Client: The target is a DUF2507 domain-containing protein from Bacillales, with this sequence: MLNTPSPTISSFGYEIIRDHVLSSVLGKHEDEVLYWAGKDLARKFPCKTQGELIAFFADACWGTLELIKESKDGRIFHLTNDPELLQIKQRSFRLEAGFIAEQIQLANGYLTECYDEKREKQQYIMFTVKWDVKERIIQTIPTE

The starting design is a 63-residue minibinder: MIEFLITLLEAVAKHAPSEFIPKIVRAFKAIVDAEPNLSDEEKQSAIQEFLARMQRVLEEKNQ

How does it sit?

Consultant: Its first helix lays F4, L5, L8, L9 and V12 along a largely hydrophobic surface, with F4 among target Y14, F45, F56 and W62. Its second helix covers target G13, I16, I17, V21 and V25. Binder H15 and E35 hydrogen-bond to target D40 and S10, respectively. Every structure and outcome here is computed, with no experimental confirmation.

Client: Which direction does binding move with F4M, A16N and E35P?

Consultant: Sharply downward, in the prediction. In the starting design, F4 sits in the target's aromatic cluster, while loop residues A16 and E35 meet target V33 and S10. The candidate cannot be placed reliably, so its contacts are unknown. Losing an aromatic ring and a hydrogen-bonding side chain could both hurt, but no single mutation can be blamed.

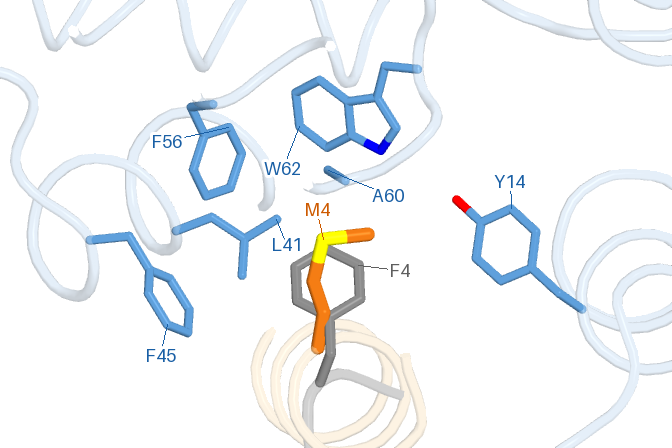
F4M is shown with the old side chain in gray, the new in orange, and target residues including F45, F56 and W62 in blue. Here and below, any dashes link polar atoms that lie close in one sampled model; the discussion ignores those that don't recur across predictions.

Client: Does F20M with I24L reduce binding to the target?

Consultant: No, it increases predicted binding, and this candidate becomes the parent sequence for further mutations. On the second helix, M20 keeps the phenylalanine's contacts with target V25, L26 and H29, while L24 rests against V25, which isoleucine only grazed. Together, these more adaptable side chains may fit that patch better.

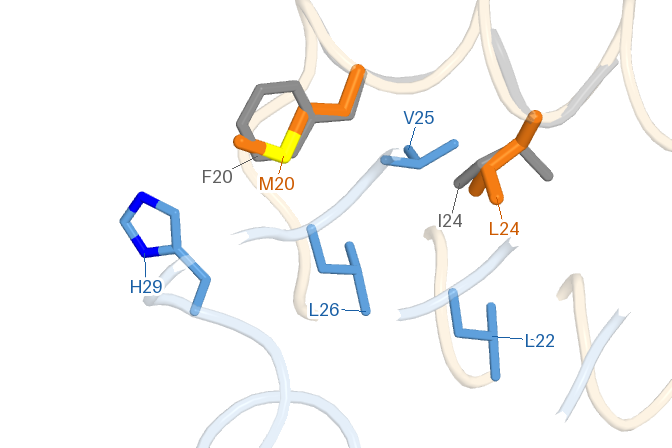
F20M and I24L appear beside target L22, V25, L26 and H29.

Client: True or false: with F4E, L9M and E35A, the binder no longer binds as well as the parent sequence.

Consultant: True, it is predicted to bind far less well. In the parent, F4 contacts target F45, F56 and W62, L9 meets target I17, and E35 touches target I9. No dependable arrangement emerges for the candidate. Burying a charge among aromatic rings is a plausible cost, though the other mutations may contribute.

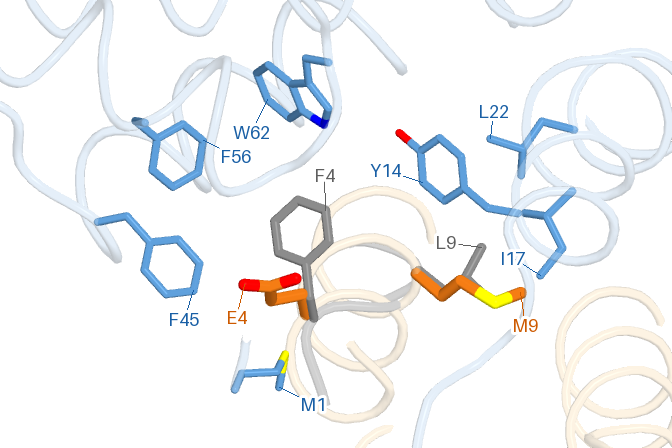
F4E and L9M are drawn with target I17, L22, F45, F56 and W62.

Client: Which way does binding go with I2L, L8I and I31V?

Consultant: Upward, as modelled, and all three join the parent sequence. Binder L2 extends beyond target I9 to P7 and T8. Position 8 trades target Y14 for L41 and keeps L95, while the smaller V31 still covers target G13, I16 and I17. The gain may reflect a closer hydrophobic fit, even though binder L24 loosens from target V25.

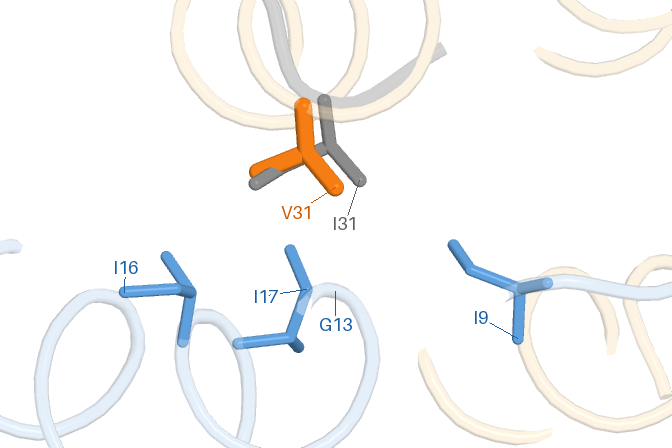
I31V is shown against target I9, G13, I16 and I17.

Client: Do L5W and E10Q reduce binding?

Consultant: Yes, predicted binding falls steeply. On the first helix, L5 touches target I9, Y14 and I17, whereas tryptophan retains only Y14, suggesting that its bulky ring fits poorly. Binder position 10 only brushes target K44 either way. A new salt bridge from binder K14 to target D40 does not rescue the candidate.

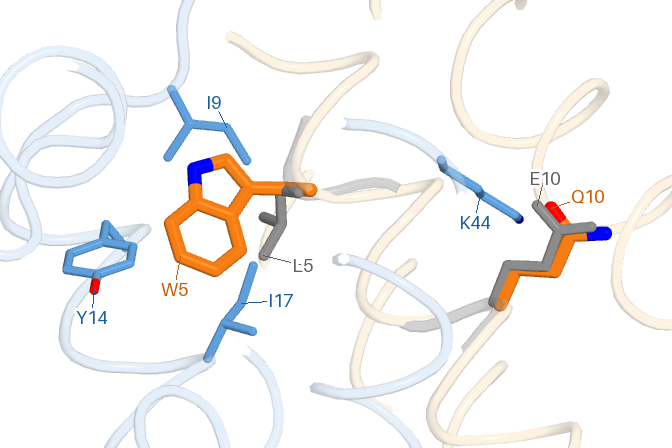
L5W and E10Q appear with target I9, Y14, I17 and K44.

Client: True or false: F4M, L9D and L24F leave binding weaker than the parent's.

Consultant: True, much weaker in the prediction. M4 loses the ring's contacts with target L41 and W62. D9 scarcely reaches target I17, where leucine packed, and brings a charge to a nonpolar patch. F24 makes fuller contact than leucine, covering target L22, V25 and L26, but apparently cannot offset those losses.

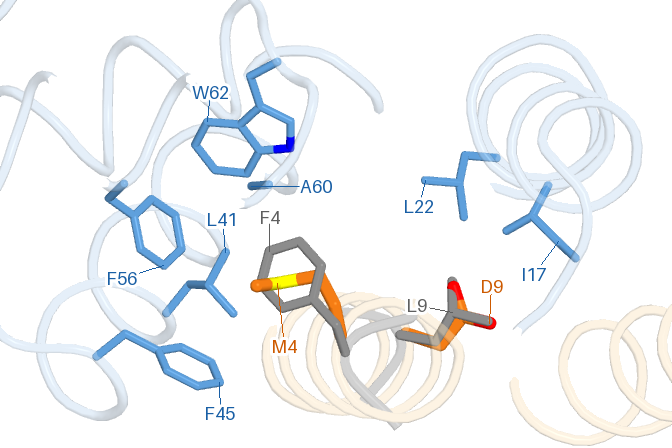
F4M and L9D are shown near target I17, L22, L41, F45, F56 and W62.

Client: Where does binding move with L2A, F4E and E35D?

Consultant: Downward, by the computation. A2 largely lets go of target P7, T8 and I9, and E4 keeps only glancing contact with target F45 and A60. D35 preserves glutamate's hydrogen bonds to target S10, so lost hydrophobic packing at the start of the first helix seems the likelier cause.

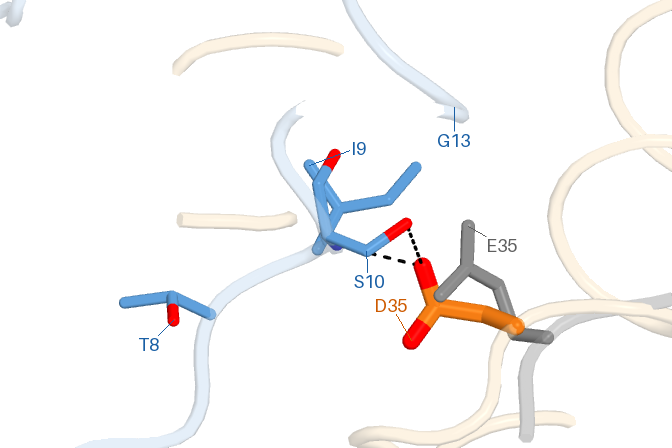
E35D is drawn beside target T8, I9, S10 and G13.

Client: Does combining L2Y, P17I and V31Y reduce binding?

Consultant: Yes, the predicted reduction is large. Y2 keeps target I9 but loses P7 and T8, and Y31 keeps target G13 but loses I16 and I17. In the binder's loop, isoleucine gives up proline's contact with target H29. Both tyrosines touch less despite being bigger, which suggests that these sites suit compact aliphatic side chains.

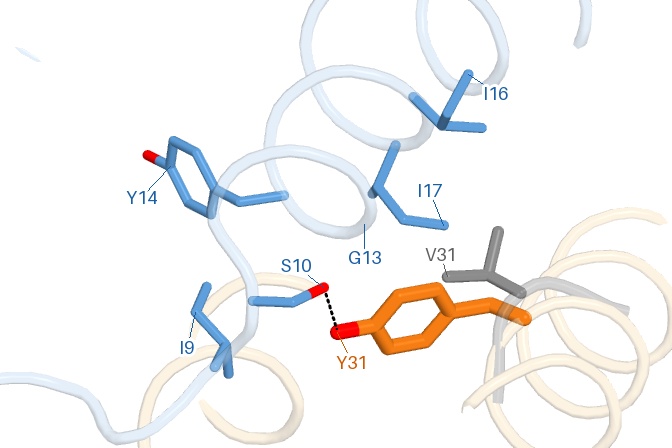
V31Y appears among target residues including G13, I16 and I17.

Client: True or false: with I8L and H15L, the binder falls short of the parent sequence.

Consultant: True, it is expected to bind far less well. Position 8 still touches target L41 and L95. L15 stays against target V33 and W36 but cannot make histidine's hydrogen bond to target D40. That bond may matter, although I8L also reverses an accepted mutation, and binder L2, A16 and P17 each lose a contact.

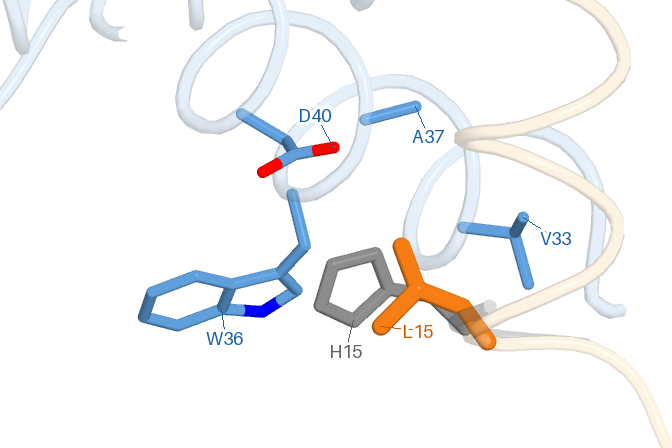
H15L is shown with target V33, W36, A37 and D40.

Client: Which direction does binding take with I8V, L9V and E42I?

Consultant: Downward, according to the prediction. V8 holds target L41 but loses L95, and V9 only skims target I17, against which leucine rested. On the third helix, position 42 meets target P7 before and after. The valines are probably too short to fill the space beneath the first helix.

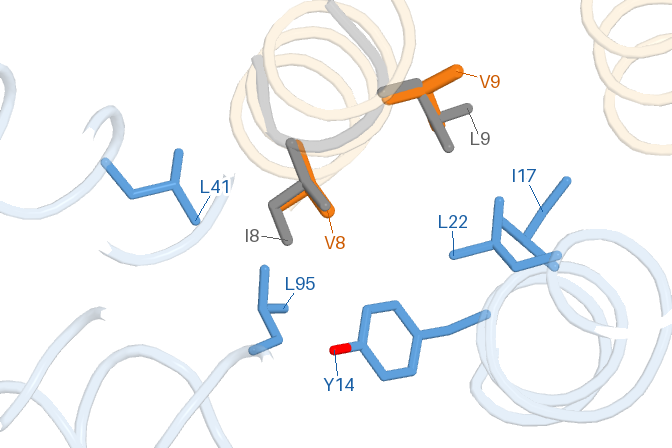
I8V and L9V are drawn with target Y14, I17, L22, L41 and L95.

Client: Do L24E and L38V weaken binding?

Consultant: Yes, modelled binding drops a long way. L24 lightly touches target V21, L22 and V25, while glutamate grazes only V25. In the binder's loop, V38 loses leucine's packing against target P7. The contact changes are modest for such a fall; a charge beside a hydrophobic surface may add to the cost.

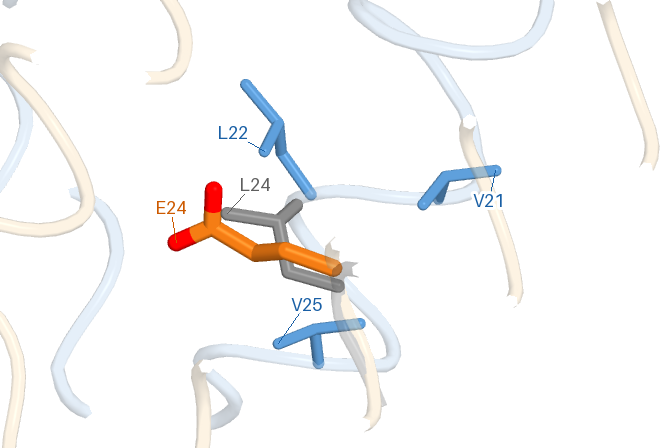
L24E appears next to target V21, L22 and V25.

Client: True or false: L9R with E35S binds less well than the parent.

Consultant: True, and by a wide predicted margin. The parent's L9 lies against target I17, and its E35 hydrogen-bonds to both the side chain and backbone of target S10. The candidate's placement is too uncertain to read contacts from. Arginine may be hard to bury, and serine may lack the reach for those bonds.

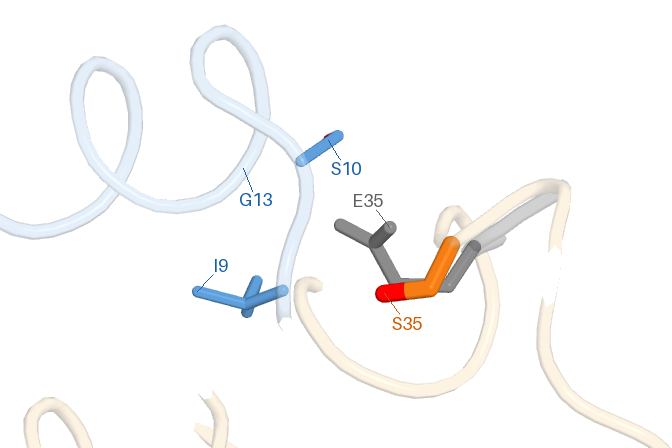
E35S is overlaid on the parent's pose beside target I9, S10 and G13.

Client: Which way does binding move with T7D, A27G and D33N?

Consultant: Upward in the prediction, so these mutations enter the parent sequence. D7 keeps threonine's contact with target F45 but not K44. On the second helix, G27 has less contact with target V21 than alanine had, and position 33 has no consistent partner either way. Aspartate might suit the positive charge of nearby target K44, but no salt bridge appears, and the contacts do not explain the gain.

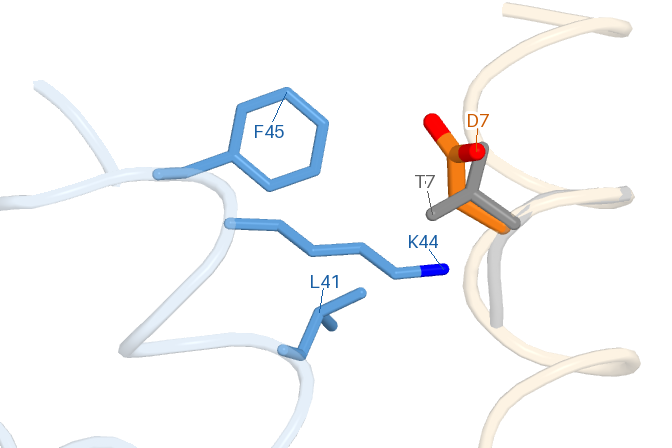
T7D is shown near target L41, K44 and F45.

Client: Do F4E, A11K and K23R reduce binding?

Consultant: Yes, computed binding is far weaker. In the parent, F4 fills the aromatic pocket, A11 faces target A37, and K23 leans on target V25. The candidate has no trustworthy bound structure. Glutamate in the pocket is again suspect, and lysine may crowd the close approach between the two alanines.

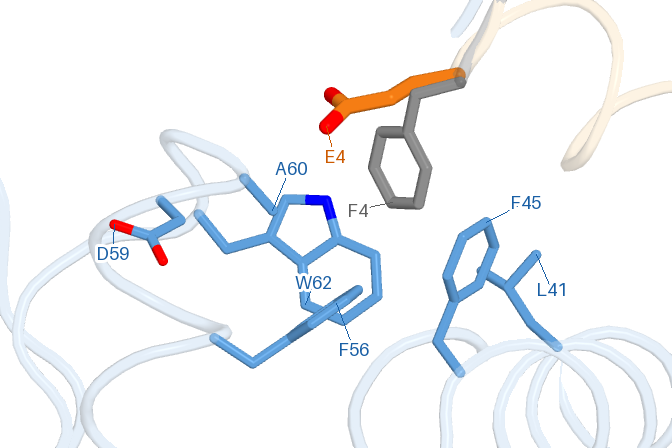
F4E is overlaid on the parent's pose among target L41, F45, F56, A60 and W62.

Client: True or false: with P17E, K23R and L24F, binding no longer matches the parent's.

Consultant: False; it is predicted to bind about as well, and the parent sequence stays. R23 keeps target V25 and adds hydrogen bonds to target S24, while F24 turns light contact into packing against target L22, V25 and L26. However, binder positions 17 and 20 lose target H29, so gains and losses may cancel.

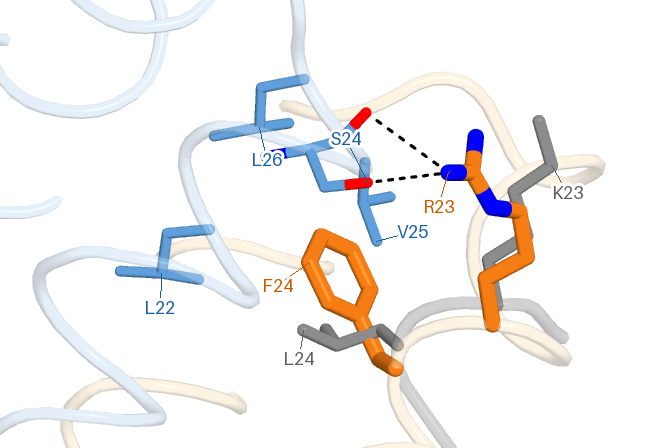
L24F and K23R are drawn with target L22, S24, V25 and L26.

Client: In which direction do D7V and H15R move binding?

Consultant: Nowhere; predicted binding stays about flat, and neither is kept. V7 touches target K44 as well as F45. R15 remains against target W36 and replaces histidine's hydrogen bond to target D40 with a salt bridge. Set beside the leucine result, this suggests that position 15 benefits from a side chain able to pair with that aspartate.

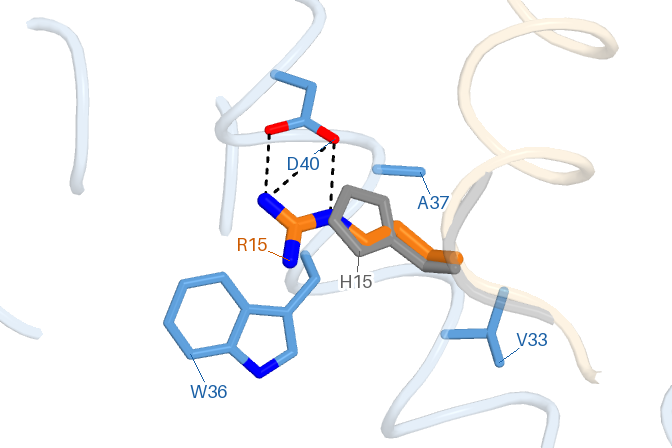
H15R appears with target V33, W36, A37 and D40.

Client: Does K14R with G27S reduce binding?

Consultant: No, binding holds in the prediction, and the parent sequence is unchanged. Arginine, like lysine, only brushes target D40. S27 rests on target V21, which glycine hardly reaches, but the added contact brings no evident benefit.

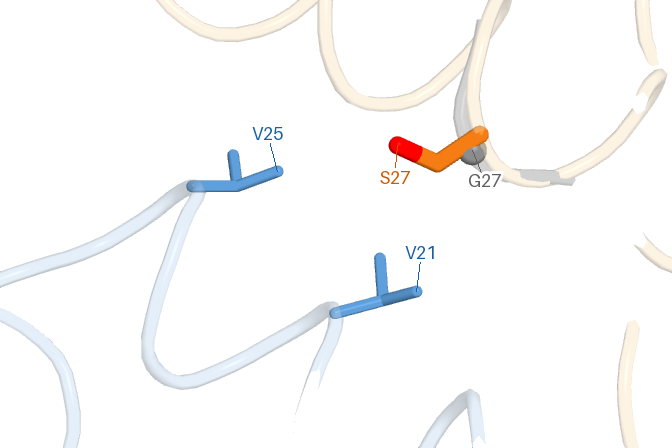
G27S is shown beside target V21 and V25.

Client: Which design comes out best overall?

Consultant: The one carrying I2L, T7D, L8I, F20M, I24L, A27G, I31V and D33N. It is predicted to bind far better than the starting design, with a confidently modelled interface. Its sequence is: MLEFLIDILEAVAKHAPSEMIPKLVRGFKAVVNAEPNLSDEEKQSAIQEFLARMQRVLEEKNQ

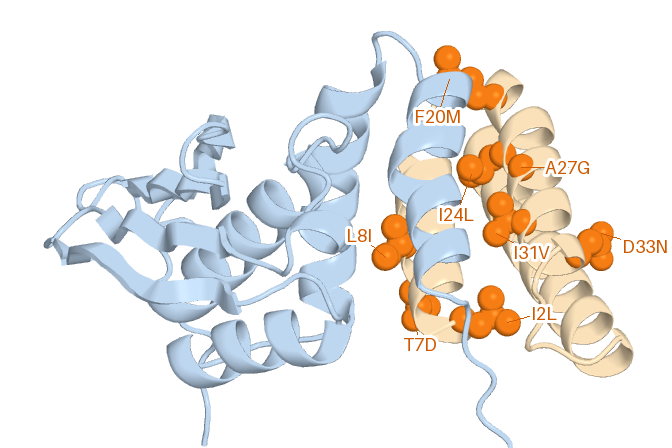
The final complex has the target in pale blue, the binder in pale orange, and side chains that differ from the start as orange spheres.

Client: What does this target want from a binder?

Consultant: The predictions favor a closely fitted hydrophobic face, although the mutations come in groups, so each position's role is an inference. On the first helix, that means an aromatic F4 against target L41, F45, F56, A60 and W62, leucines at 2, 5 and 9, and isoleucine at 8. Small A11 and V12 continue the face toward target A37 and V33. On the second helix, they favor flexible M20 beside target V25 and L26, and compact V31 over target G13.

They also favor polar partners at either end: histidine or arginine at binder position 15 for target D40, and a carboxylate at 35 for target S10. Binder positions 7, 14, 23 and 27 appear more tolerant, and 24 accommodates leucine or phenylalanine.

The predictions argue against charges at binder positions 4, 9 and 24, bulky rings at 2, 5 and 31, and shorter side chains at 8 and 9. Added contacts around the edge do not appear to make up for a poorer fit in the hydrophobic center.